Side-Chain Edits to a Minibinder against a C-Methyltransferase Domain-Containing Protein

The target, a C-methyltransferase domain-containing protein from Parablautia intestinalis (possibly a single domain of it): MTIIGLILFYNKEKTFYKKSIERKSLRMEKFWSYFSVLDRWLKLKENNQKLDKCLKDLGYERVAVYGLGKLGEHLIAELENSQVKVICGIDQNINKGLGDIVTFCVGDKLPDIDVVIVTPVHDFYEIRDKLKAYVKCDIISLDEIVLRSELMKGLK

The starting binder, of 77 residues: MITKKELIEILKEINKKGILSEEEKRKYYEKLKKIFRENGGELAENDEGAYEILAALLSILMSKNLDKDIVEKVIKQ

The site was largely helical. The binder's second helix lay against target E29, W32, S33, Y125 and R128, its third ran from target S36 and R40 to F124, D143 and L147, and its fourth reached target R148 and L151. No binder was made or assayed; all structures and binding effects were computed. Each step edited the incumbent, the best design up to that point.

1. For binding to the target, K73Y was predicted to be neutral. In the fourth helix, the lysine had rested on target L151, whereas the tyrosine lay against E150 and G154. One peripheral contact apparently substituted for another, and the starting design remained the incumbent.

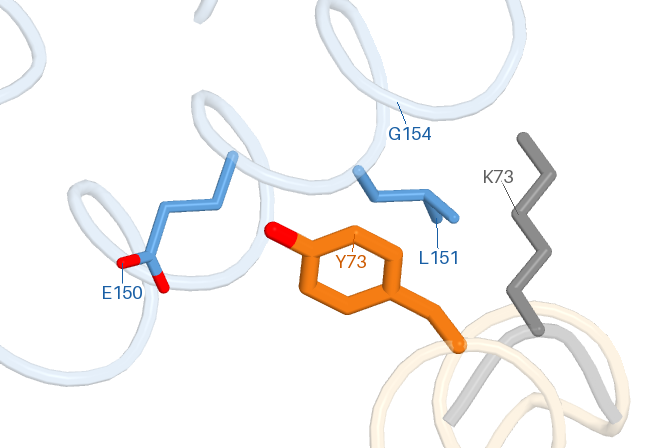
K73Y near target E150, L151 and G154, with the old side chain gray, the new one orange and target residues blue. These views use one predicted model apiece and draw its polar contacts as dashes; the description keeps to bonds found in a majority of the models.

2. Carrying E22D and F36Q, both in the second helix, the binder was predicted to bind better than the incumbent. The shorter aspartate kept the salt bridge to target R128 without crowding the like-charged D129. The phenylalanine had covered target W32, S33 and S36; the glutamine still touched W32 and hydrogen-bonded to S33. Either reduced repulsion or a polar partner for the serine could have helped, and both edits were kept.

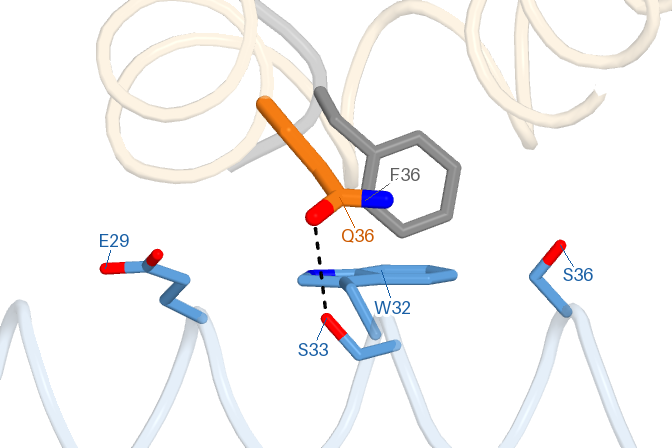
F36Q beside target E29, W32, S33 and S36.

3. After R37K, the binder was expected to hold the target far more loosely than the incumbent did. This second-helix arginine had lain along target S25, L26 and E29, forming a salt bridge with E29; the variant could not be placed with confidence. Since the charge was conserved, the reach and broad guanidinium group of arginine probably mattered. R37 stayed.

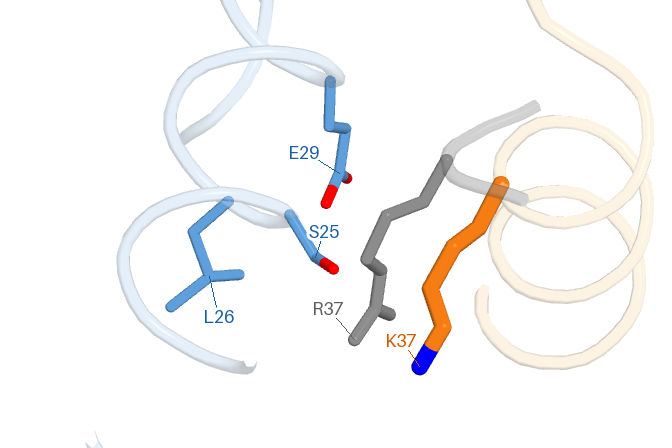
R37K, overlaid on the earlier pose, with target S25, L26 and E29.

4. A56S with M62K, both in the third helix, was predicted to be highly beneficial. The alanine had only grazed target R40 and L147, while the serine hydrogen-bonded to R40 and packed against L147. The lysine preserved the methionine's contacts with target F124, S141 and D143, adding a salt bridge to D143 and a hydrogen bond to the V121 backbone. Both plausibly supplied polar partners without sacrificing packing. Their shares could not be separated, and the pair was carried forward.

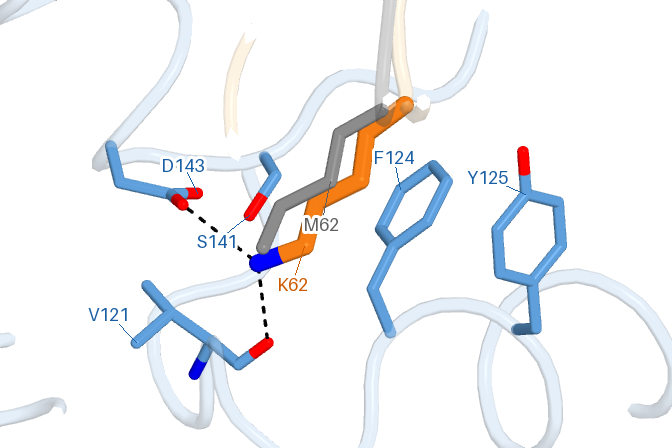
M62K among target V121, F124, Y125, S141 and D143.

5. With A55M, the binder was modelled as binding better than the incumbent. This third-helix alanine had scarcely reached target S36 and R40, but the methionine settled against S33 and S36. Its long, flexible side chain presumably filled space left empty by the methyl group. The variant became the incumbent.

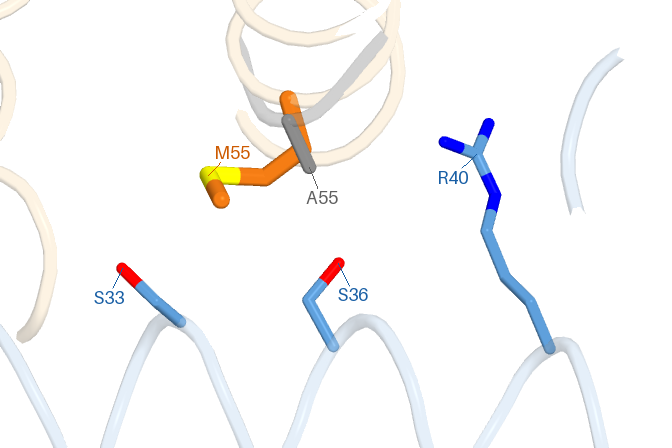
A55M near target S33, S36 and R40.

6. After Y51K and D67E, the binder's predicted hold was much looser than the incumbent's. The third-helix tyrosine had hydrogen-bonded to the backbone of target W32 and packed against S36, whereas D67, in a loop, had no lasting target contact. No reliable binding arrangement emerged. Loss of the tyrosine was the likelier cause, though this step did not isolate it, and both edits were discarded.

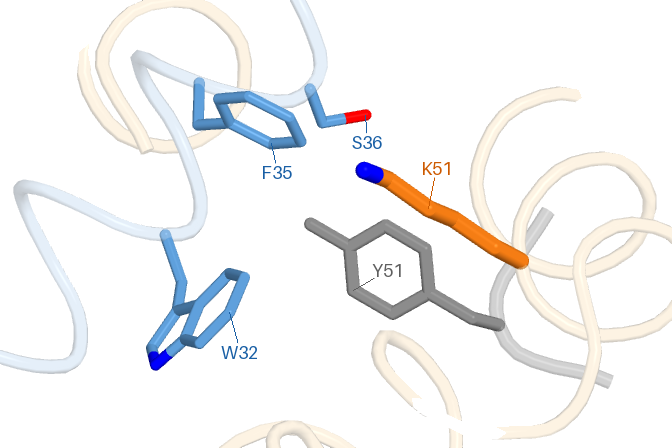
Y51K, overlaid on the earlier pose, with target W32, F35 and S36.

7. For binding, Y51N was computed to be strongly detrimental. The asparagine kept neither of the tyrosine's contacts with target W32 and S36, and binder Q36 and A44 also lost their partners. Together with the lysine variant, this suggested that polarity was insufficient without a long, rigid ring to pack and position the hydrogen bond. Y51 was retained.

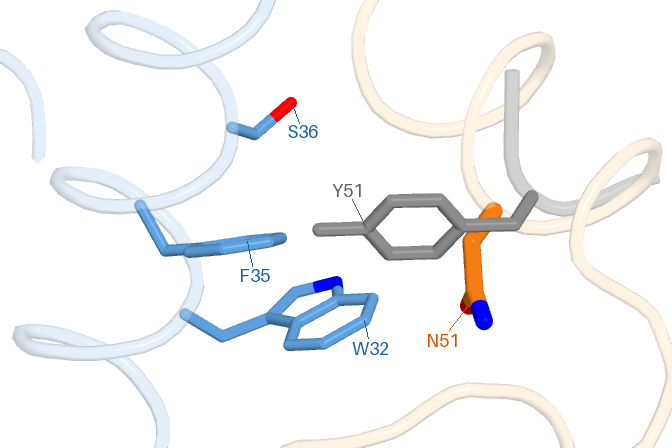
Y51N beside target W32, F35 and S36.

8. Carrying L58R, the binder was predicted to bind worse than the incumbent. The third-helix leucine had only brushed target D143, and the arginine gained a salt bridge to E29 and a hydrogen bond to S33. However, binder K33 and M55 stopped packing against those same residues, and binder S56 left target L147. The arginine seemed to compete for partners already engaged, and it was rejected.

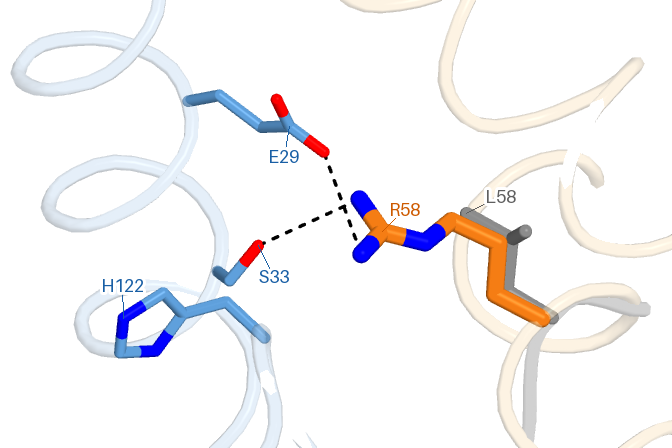
L58R near target E29, S33 and H122.

9. After M55E, the binder was expected to hold on more loosely than the incumbent. The glutamate still touched target S36 and hydrogen-bonded to it, but gave up the methionine's contact with S33. One new bond probably could not repay the lost packing and the cost of partly burying a charge. M55 remained.

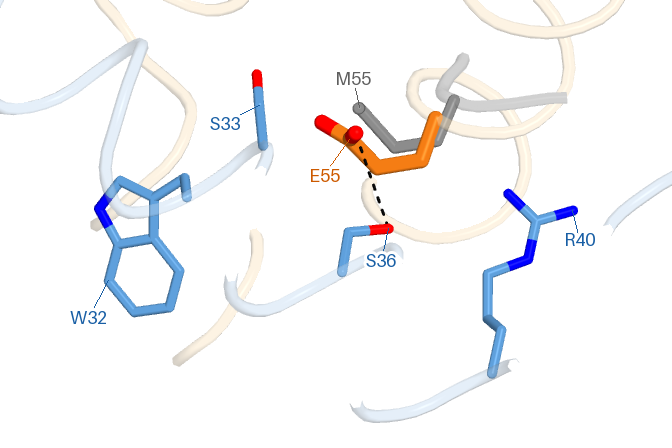
M55E among target W32, S33, S36 and R40.

10. The combination of N15K and I60L was predicted to be neutral. Position 15, in the first helix, made no persistent target contact with either residue. In the third helix, leucine packed against target L147 as isoleucine had, consistent with either aliphatic shape sufficing. The incumbent was unchanged.

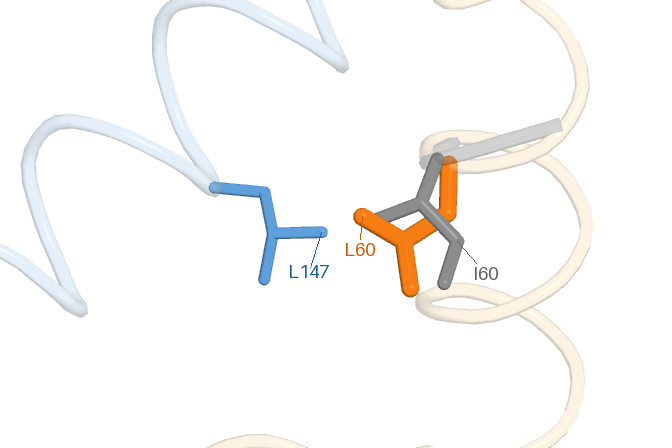
I60L beside target L147.

11. Carrying K62I, the binder was modelled as binding far worse than the incumbent. The isoleucine packed against target F124, Y125 and S141 but could reproduce neither the lysine's salt bridge to D143 nor its hydrogen bond to the V121 backbone. Binder S59 also lost its packing against target D143 and L147. The pocket appeared to favor a long chain with a charged tip over branched hydrophobic bulk, and K62 stayed.

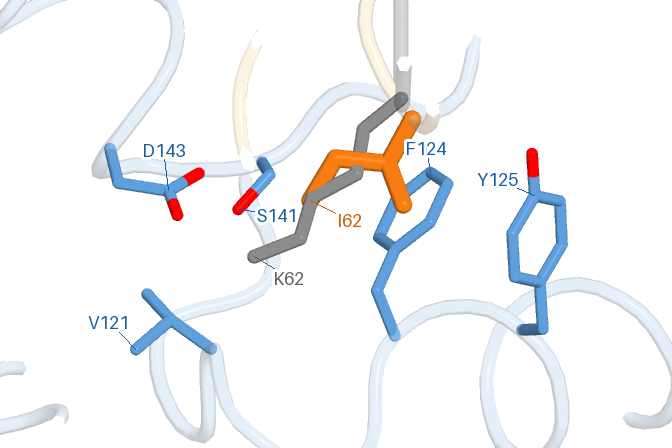
K62I among target V121, F124, Y125, S141 and D143.

12. After D22E and Q36Y, the binder was predicted to hold on about as tightly as the incumbent. The restored glutamate bridged to target R128 as the aspartate had. Where the glutamine had bonded to target S33, the tyrosine packed against E29, W32 and S33 and hydrogen-bonded to the backbone of the latter two. Binder M55 meanwhile lost contact with S33, so gains and losses may have cancelled. Neither edit was adopted.

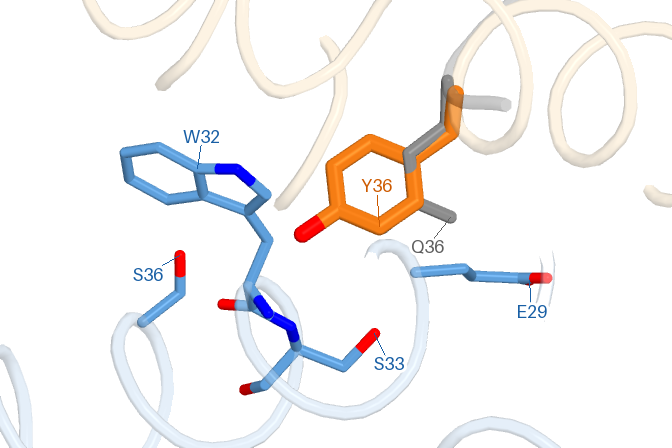
Q36Y beside target E29, W32, S33 and S36.

13. For binding, I70V with K73E, both in the fourth helix, was computed to be neutral. The valine only skimmed target R148, against which the isoleucine had packed. The glutamate kept the lysine's contact with target L151 and extended to G154 and L155. Tolerance of both a trimmed side chain and a reversed charge suggested a permissive edge. The incumbent stood.

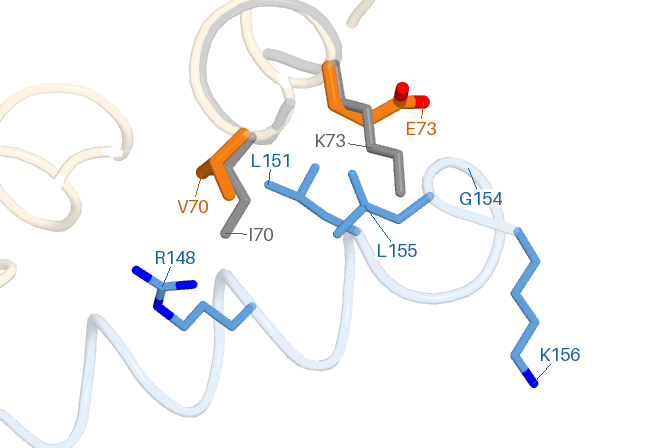
K73E and I70V near target R148, L151, G154, L155 and K156.

14. With A44D, the binder was expected to bind worse than the incumbent. Both side chains, in the second helix, packed against target W32, and the contacts gave no clear explanation, although binder Q77 lost a hydrogen bond to target E150. A carboxylate may have been poorly solvated against the indole ring. A44 was kept.

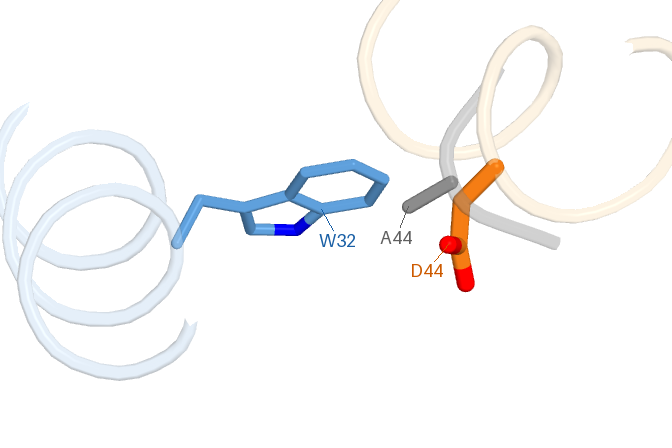
A44D beside target W32.

15. After L61E, the binder's modelled hold was far looser than the incumbent's. The third-helix leucine had hydrogen-bonded to target Y125 through its own backbone, and the variant yielded no dependable pose. Because glutamate has the same backbone, that bond did not explain the result; a charge may have been unwelcome in place of a hydrophobic group. L61 remained.

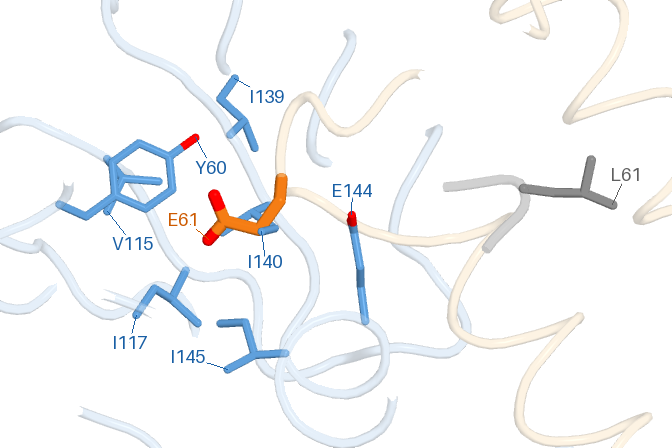
L61E, overlaid on the earlier pose, with target Y60, V115, I117, I139, I140, E144 and I145.

16. L61Q with K62R was predicted to be severely detrimental. The binder shifted, and the glutamine exchanged the backbone bond to target Y125 for contacts with F124, R128, I140 and E144. The arginine left the lysine's pocket around target V121 and D143 for target L58, Y60 and E144. Binder Q36, A44 and Y51 lost contacts with target W32 and S33, which suggested that the new bonds came at the expense of the wider fit. Neither edit could be blamed alone, and neither was kept.

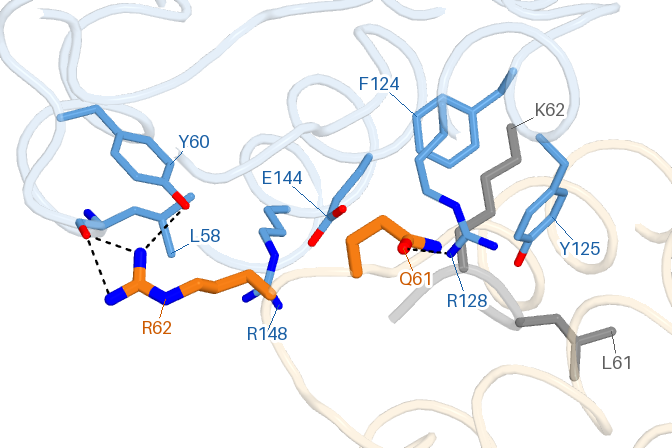
K62R and L61Q, with the old binder overlaid on the new pose, near target L58, Y60, F124, Y125, R128, E144 and R148.

The best design overall arose at step 5 and carried E22D, F36Q, A55M, A56S and M62K. It was predicted to bind far better than the starting design, with a confidently modelled interface.

Final sequence: MITKKELIEILKEINKKGILSDEEKRKYYEKLKKIQRENGGELAENDEGAYEILMSLLSILKSKNLDKDIVEKVIKQ

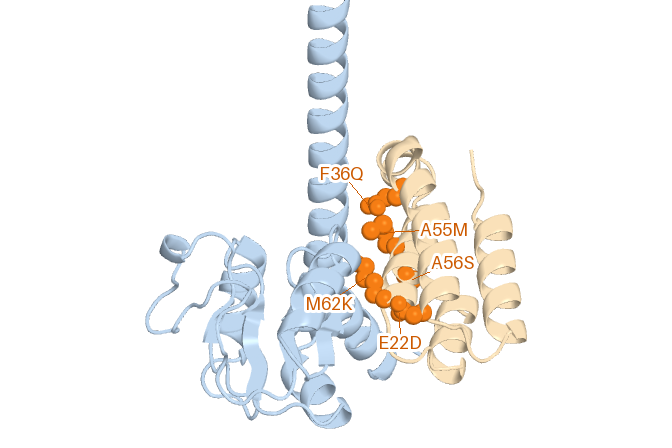
The final complex, with the target pale blue, the binder pale orange and side chains differing from the start as orange spheres.

The predictions favored an interface carried by the binder's second and third helices. The most sensitive binder positions called for arginine at 37 against target E29, tyrosine at 51 against target W32 and S36, leucine at 61, and lysine at 62 reaching target D143 and V121. Methionine suited position 55, over target S33 and S36, and serine at 56, bonded to target R40, accompanied a large gain. Either acid served at 22 opposite target R128, and glutamine or tyrosine at 36, while positions 15, 60, 70 and 73 tolerated the changes tried. The models argued against acids at 44, 55 and 61, an arginine at 58 competing for occupied partners, and even the conservative exchange of R37 for lysine.